# Tuning a minibinder against a DinB-like protein

How does a small protein grip a surface where oily patches are interspersed with histidines and charges of both signs? Covering the nonpolar parts is usually favorable, but every polar group buried along the way loses its water and needs a new partner. That is the problem posed by this site on a DinB-like domain-containing protein from Bacillaceae.

The target sequence: MGTLKAWMDYLNSINGKEHDSFFKPYKEGKWSKAAIISHMMFWDRFFYEERLPHMLKGETLVGITAEQVEEMNKKAEEYAHSGITLQEIIDEALKYRQMLLDKLQDEDLSRTFTIKDRKISLQEYVNGEIEHDEHHLKQLKAK

The starting binder, a three-helix design of 63 residues: SLKVLVKFLSLLEDINTSDESIDRETRAILTQMGEDVDDPKLWARVRAIVKAEAEAEARKRAQ

Structure prediction before any mutation:
């Protein structure tokens, strides 16, 4: 199982190189690789800005609607195809993942919080994020 | 694993046991995974997990 740093390792491995193919869907009917990276960045920002402060206070977090999830994913795709460079997307993705790592490095990951009606640990949440990372890394590494 | 990933992603939304809610959540999760929502095999697998989570949640609230 990878760590939260595995995502940054991938981004660094492609950093500073031309990847024009990243703006084409990696398979018909699927996001481009640039859109996948943007998606990861948008949800890291959400985690950092909207979830993590409440988790560190042990507060109850609310769910978001399916419509809100769809809107966030749509915005991430639009951002990726807005005319910005792949390097700009990578820089933002590295920024937000590093911010998460910096904030988490000194925390007790066994601490708990409630999301919806479920009590979970910060470690359990991070493990889920790692599974999500691993899923998208398979897509990004596919030819 | 798919079950772990789907369970994690389902934390984002409130769902109930209605077919409409389960279908909507399944579509959102497949989109979050960057997968084809029209893939019938993947749809069935993800939907089964979402339904099981919704039913488990409903049982806990009834207690």
């Amino acid at each position: 199982m990878g760590t939260l740093k595995a995502w940054m390792d991938y981004l660094n491995s492609i950093n500073g190189k031309e990847h024009d193919s990243f703006f084409k869907p990696y398979k018909e009917g699927k996001w481009s690789k640039a859109a996948i990276i943007s998606h990861m960045m948008f949800w890291d920002r959400f985690f950092y800005e909207e979830r993590l402060p409440h988790m560190l206070k042990g507060e109850t977090l609310v769910g978001i609607t399916a419509e809100q999830v769809e809107e966030m994913n749509k915005k991430a795709e639009e951002y990726a195809h807005s005319g910005i460079t792949l390097q700009e997307i990578i820089d933002e993705a590295l920024k937000y993942r590093q911010m998460l790592l910096d904030k988490l490095q000194d925390e007790d990951l066994s601490r708990t919080f409630t999301i919806k009606d479920r009590k979970i640990s910060l470690q359990e949440y991070v493990n889920g994020e790692i599974e999500h990372d691993e899923h998208h890394l398979k897509q990004l590494k596919a030819k | 694993s798919l079950k772990v990933l789907v369970k994690f992603l389902s934390l984002l939304e409130d769902i109930n046991t209605s077919d409409e809610s389960i279908d909507r959540e399944t579509r959102a999760i497949l989109t979050q995974m960057g997968e084809d929502v029209d893939d019938p095999k993947l749809w069935a697998r993800v939907r089964a997990i979402v339904k099981a989570e919704a039913e488990a949640e409903a049982r806990k609230r009834a207690q």

All the complexes here are computed models, and the binding outcomes are predictions drawn from them, not measurements. Each variant is built on the current lead and compared with it, beginning with the starting design.

## 1. K60R

The binder's K60, in helix 3, has no lasting contact with the target. Predicted affinity for the K60R variant goes up, and it becomes the current lead. R60 only grazes the target's D117 and R118. Its broad, flat end group may meet this edge of the site more readily than lysine does, though such light contact is a thin explanation.

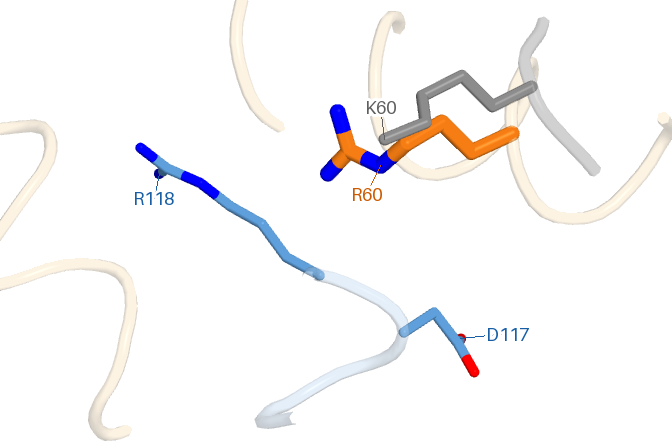
K60R beside the target's D117 and R118, with the old side chain in gray, the new one in orange and target residues in blue. Only one of the repeated predictions is pictured each time, with dashes for its possible hydrogen bonds; the discussion ignores those that don't recur across predictions.

## 2. Q32N

In binder helix 2, Q32 rests against the target's W43 and V69 and hydrogen-bonds to N73, while its backbone bonds to H39, H132 and H136. The Q32N variant is expected to bind about equally well, so the lead keeps Q32. The shorter amide gives up W43, V69 and H132 but settles against H39. It retains the bonds to H39, H136 and N73, which may be enough to hold its place.

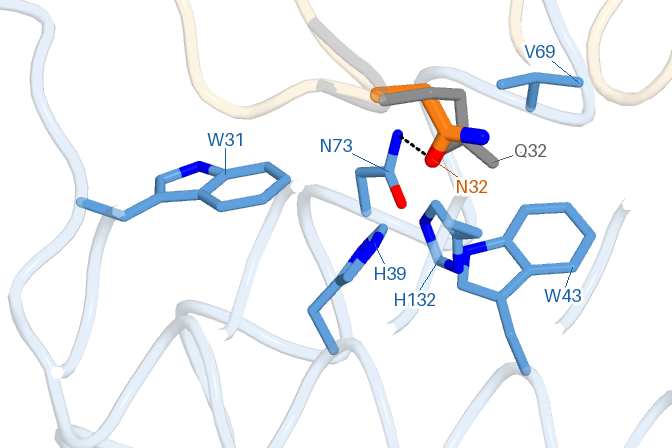
Q32N among the target's W31, H39, W43, V69, N73 and H132.

## 3. M33T

Next door in the binder, M33 lies against the target's H135, and its backbone hydrogen-bonds to H135 and Q139. Set against the current lead, M33T is a far weaker binder in the model and is dropped.

Threonine keeps those contacts, but binder S1 and L5 lose touch with the target's E131, and L5 with H135. A short, polar side chain that is less comfortable in a helix may disturb how the binder sits.

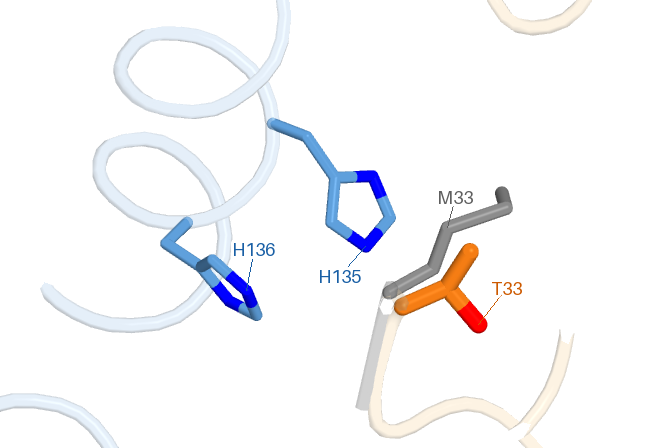
M33T next to the target's H135 and H136.

## 4. F8L and D14G

The binder's F8, in helix 1, lays its ring against the target's Y125, G128 and E129, while D14, in the following loop, brushes G63, I64 and K116. With F8L and D14G introduced together, the predicted verdict is severe impairment, and neither is kept.

L8 finds no stable partner, and G14 only skims K116. Leucine may fail to fill the space over the target's small G128, but this pair alone cannot apportion the blame.

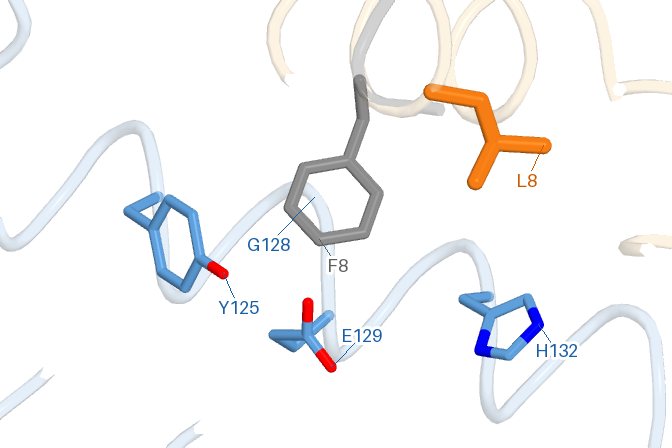
F8L facing the target's Y125, G128, E129 and H132.

## 5. L5F and E57Y

In binder helix 1, L5 nestles among the target's E131, H132 and H135. In helix 3, E57 forms a salt bridge with the target's K116 but sits near the like-charged D117. Predicted affinity for the variant with L5F and E57Y falls steeply, and the lead is unchanged.

F5 holds on to H132 alone, while Y57 leans on K116 and D117 without a salt bridge. An oversized ring at position 5, the lost charge pair, or both could be responsible.

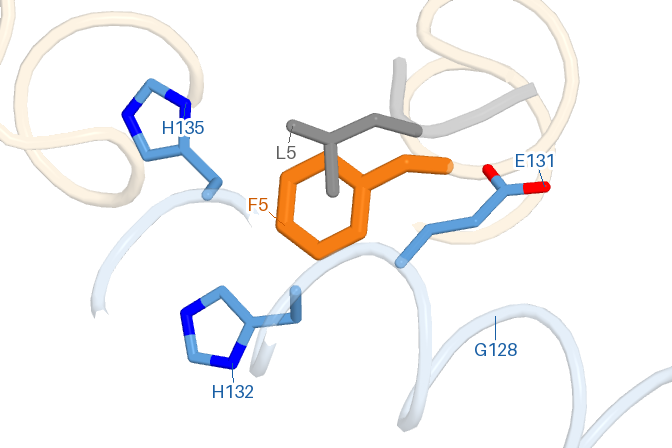
L5F alongside the target's G128, E131, H132 and H135.

## 6. E35T

From the loop after helix 2, the binder's E35 forms a salt bridge with the target's K30, hydrogen-bonds to H135 and Q139, and presses against H135. The E35T variant is predicted to bind worse and is set aside. T35 makes only glancing contact with H135 and Q139, probably because it lacks the reach and charge that this polar cluster calls for.

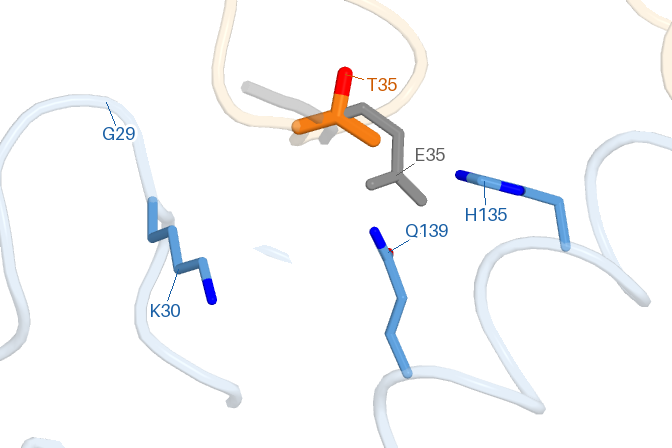
E35T near the target's G29, K30, H135 and Q139.

## 7. E35F

E35F puts an aromatic ring in place of the same glutamate, the partner of the target's K30, H135 and Q139. Compared with the current lead, it is computed to be a much weaker binder, so E35 stays. No reliable bound arrangement emerges, leaving no contacts to interpret. Like threonine, though, phenylalanine cannot supply a carboxylate, which may be the shared problem.

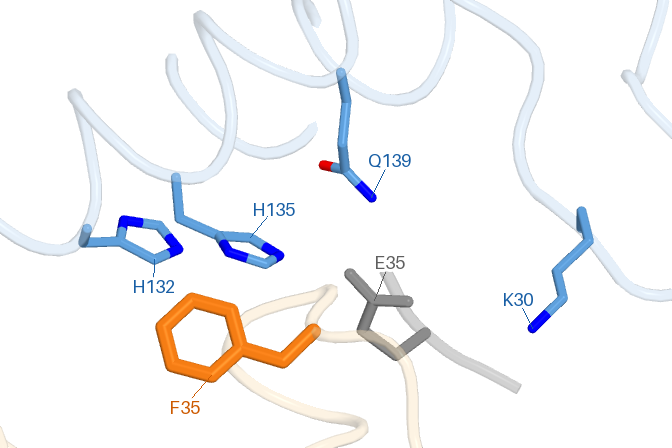
E35F with the target's K30, H132, H135 and Q139.

## 8. D14G

Here D14G comes alone, removing a binder loop side chain at a spot that lightly touches the target's G63, I64 and K116. The predicted verdict is impairment, and the lead keeps D14.

G14 retains only a faint touch on K116, and the backbones of binder S10 and E13 lose their hydrogen bonds to that lysine. Glycine may leave the loop too flexible. The drop is smaller than in variant 4, suggesting that F8L added harm of its own there.

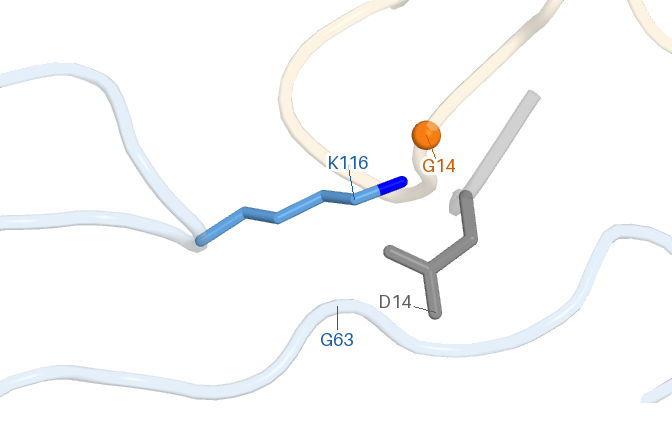
D14G beside the target's G63 and K116.

## 9. F8P

F8P replaces the binder ring that covers the target's Y125, G128 and E129. Predicted affinity goes down sharply, and the mutation is discarded. The model cannot place this variant on the target with confidence. Proline, like leucine, lacks a broad aromatic face, and it probably also distorts helix 1 because its backbone cannot donate a hydrogen bond.

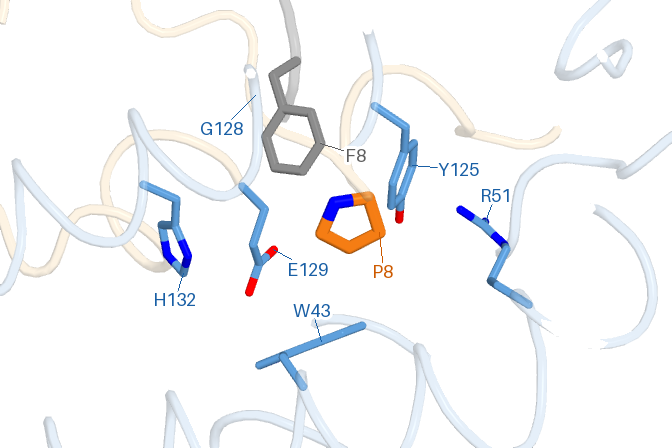
F8P laid onto the earlier design's pose, with the target's W43, R51, Y125, G128, E129 and H132.

## 10. V4R

The binder's V4, in helix 1, sets a nonpolar side chain against the target's acidic E131. The V4R variant is expected to bind better and becomes the current lead, carrying K60R with it.

R4 still lies along E131 and now forms a salt bridge with it, while the backbone of binder L11 gains a hydrogen bond to the target's K116. The likely advantage is that arginine adds a complementary charge without sacrificing packing.

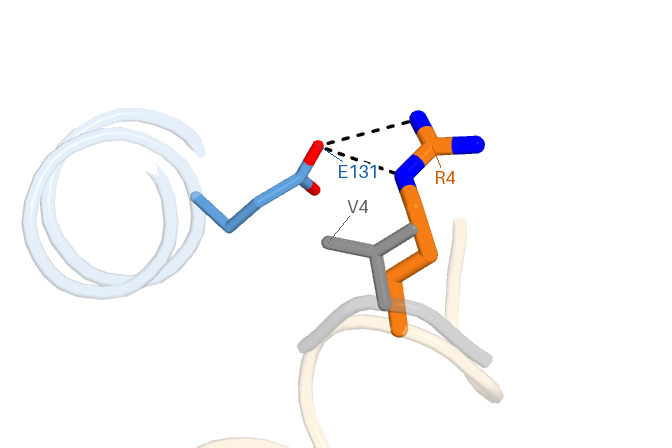
V4R next to the target's E131.

## 11. M33N

M33N changes the binder methionine that touches the target's H135 and bonds through its backbone to H135 and Q139. Against the current lead, it is a far weaker binder by prediction, and M33 is retained. There is no dependable model of the complex to explain why. Taken with M33T, the result suggests that this position needs a long, nonpolar, helix-friendly side chain.

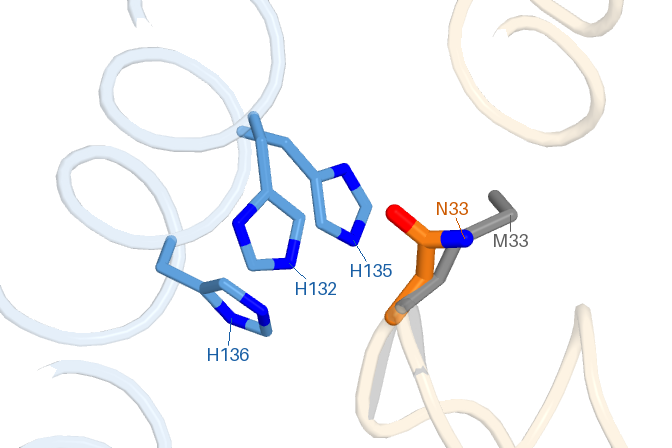
M33N near the target's H132, H135 and H136.

## 12. E13I

In the loop after helix 1, the binder's E13 rests on the target's V69, and its backbone hydrogen-bonds to K116. If E13I is introduced, the computed verdict is improvement, and the mutation joins the lead.

I13 preserves those contacts and adds packing against A66. The target's A66 and V69 form a small nonpolar patch, which plausibly suits a hydrocarbon better than a carboxylate that prefers to stay in water.

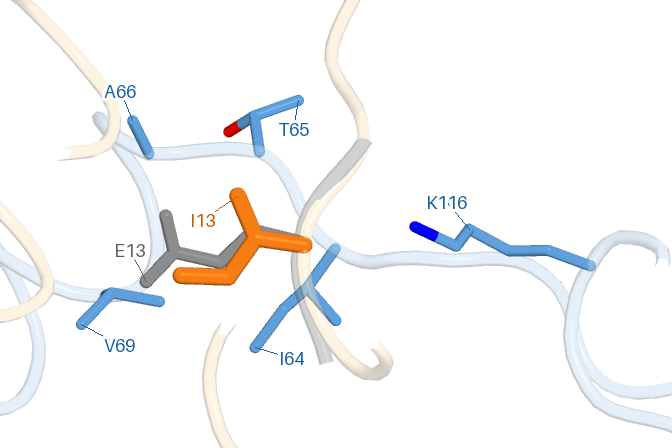
E13I among the target's I64, T65, A66, V69 and K116.

## 13. R24K

The binder's R24, in helix 2, only just reaches the target's A66 and E70. Predicted affinity for R24K stays about the same, and the lead keeps arginine. K24 forms a salt bridge with the target's E67, but a new charge pair need not pay off, perhaps because water competes for both partners.

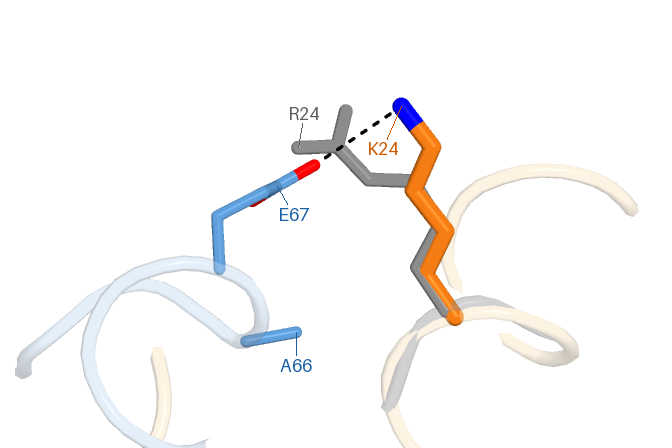
R24K beside the target's A66 and E67.

## 14. E25V and Q32H

Both mutations fall in binder helix 2. E25 grazes the target's A66, while Q32 sits against H39, W43 and V69, hydrogen-bonds to N73, and bonds through its backbone to H39, H132 and H136. The variant with E25V and Q32H is predicted to bind better, and both pass into the lead.

V25 still only grazes A66. H32 keeps the same partners, but now packs against H132 and hydrogen-bonds to it through the side chain. A ring that can both pack and bond seems suited to this aromatic, polar pocket, although neither mutation is tested alone and the credit cannot be assigned.

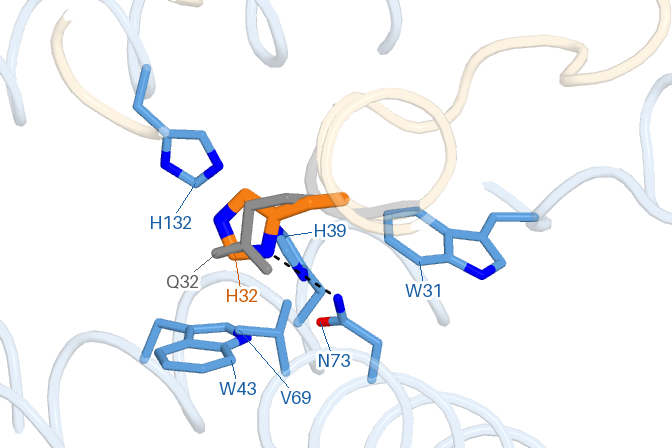
Q32H among the target's W31, H39, W43, V69, N73 and H132.

## 15. I13V

The binder's I13 covers the target's A66 and V69, with its backbone bonded to K116. Set against the current lead, I13V is modeled as a roughly equivalent binder, so isoleucine remains. V13 trades V69 for I64 and keeps the rest, suggesting that either branched nonpolar side chain can serve this patch.

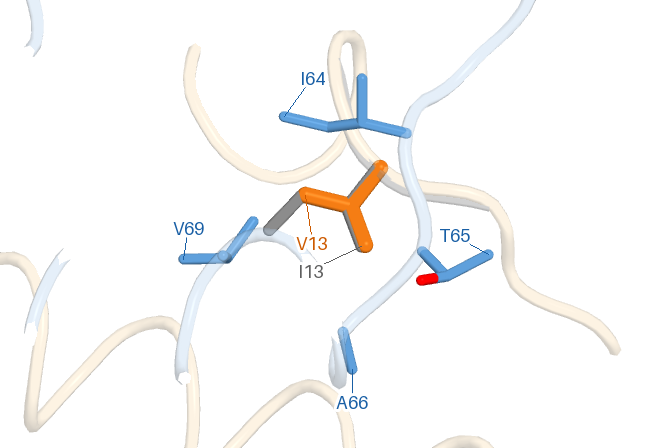
I13V facing the target's I64, T65, A66 and V69.

## 16. R61K

Near the end of helix 3, the binder's R61 makes light contact with the target's K116 and D117. For R61K, the predicted verdict is essentially no change, and it is not adopted. K61 settles against D117. Both side chains offer a positive charge near that aspartate, which may make them interchangeable.

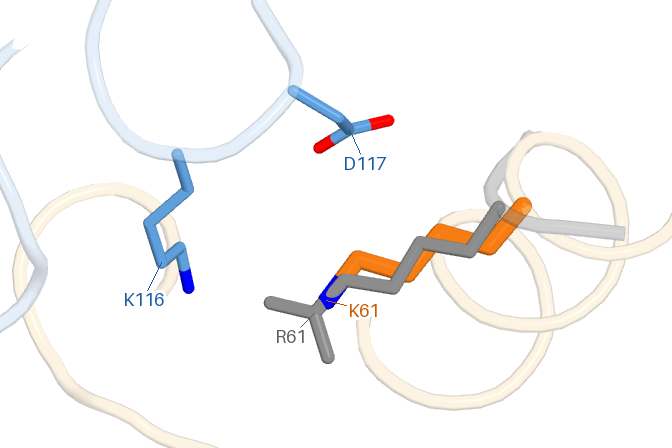
R61K near the target's K116 and D117.

## 17. R60H

In the current lead, R60 forms a salt bridge with the target's D117 and lies against the like-charged R118. Predicted affinity for R60H holds about level, and R60 stays. H60 packs against D117 and hydrogen-bonds to its backbone. These contacts, along with less repulsion from R118, may offset the lost salt bridge.

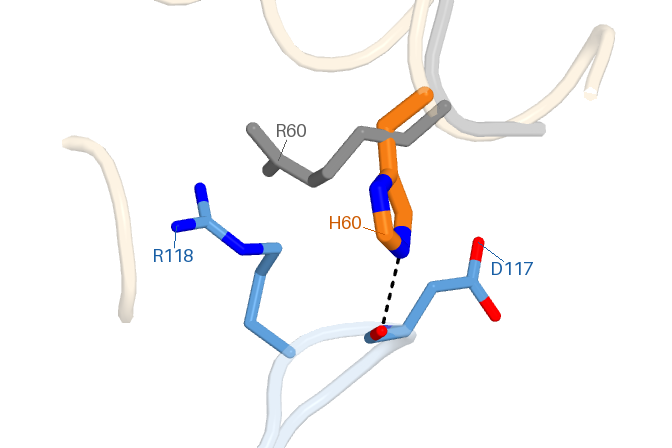
R60H beside the target's D117 and R118.

## 18. S1D

The binder's first residue, S1, hydrogen-bonds through its backbone to the target's E131. The S1D variant is expected to bind about equally well, and serine is kept. D1 makes the same bond, probably because a backbone contact at the end of a chain asks little of the side chain.

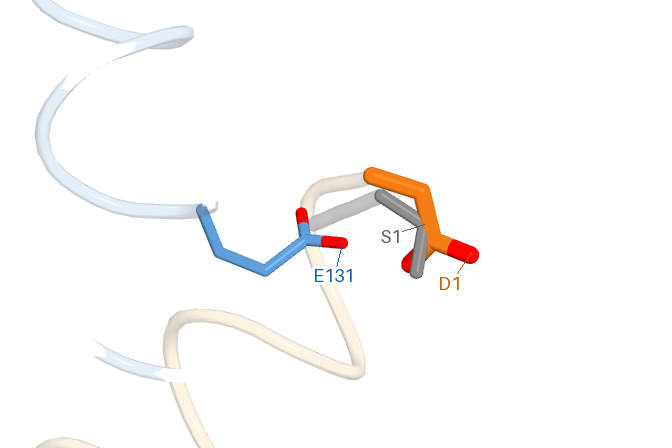
S1D next to the target's E131.

## The resulting design

The best design overall carries V4R, E13I, E25V, Q32H and K60R. It is predicted to bind far better than the start, and its interface is modeled with confidence.

Its sequence: SLKRLVKFLSLLIDINTSDESIDRVTRAILTHMGEDVDDPKLWARVRAIVKAEAEAEARRRAQ

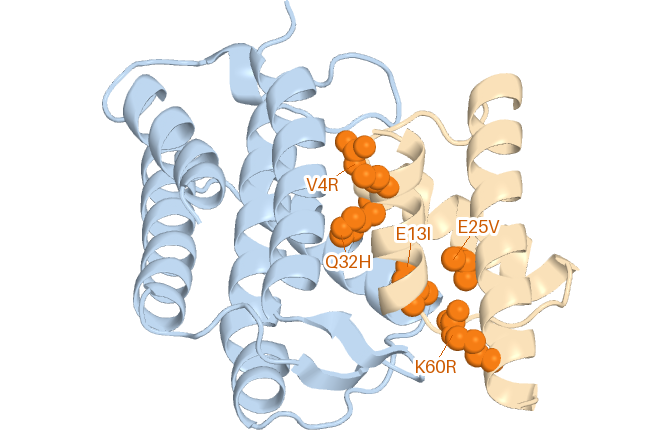
The whole final complex, with the target in pale blue, the binder in pale orange and the side chains that differ from the start as orange spheres.

## What this target wants

Along binder helix 1, the predictions favor arginine at position 4 to pair with the target's E131, and phenylalanine at 8 to cover Y125, G128 and E129. Leucine is the safer choice at 5, though its replacement is tested only in a pair. Binder L11 and L12 add packing but are never varied. In the following loop, the models prefer isoleucine or valine at 13 for the nonpolar patch around the target's A66, and aspartate over glycine at 14.

Binder positions 32 to 35 carry the histidine-rich side of the interface. Position 32 accepts side chains that hydrogen-bond to the target's N73, with histidine faring best when accompanied by valine at 25. The predictions favor methionine at 33, and glutamate at 35 to reach the target's H135 and Q139. At the edge, arginine or histidine at 60 is preferred to lysine near the target's D117, while positions 1, 24 and 61 tolerate the swaps tried.

The predictions argue against removing the ring at 8, putting a short polar residue at 33, replacing the carboxylate at 35, introducing glycine at 14, or placing aromatics at 5 and 57 together.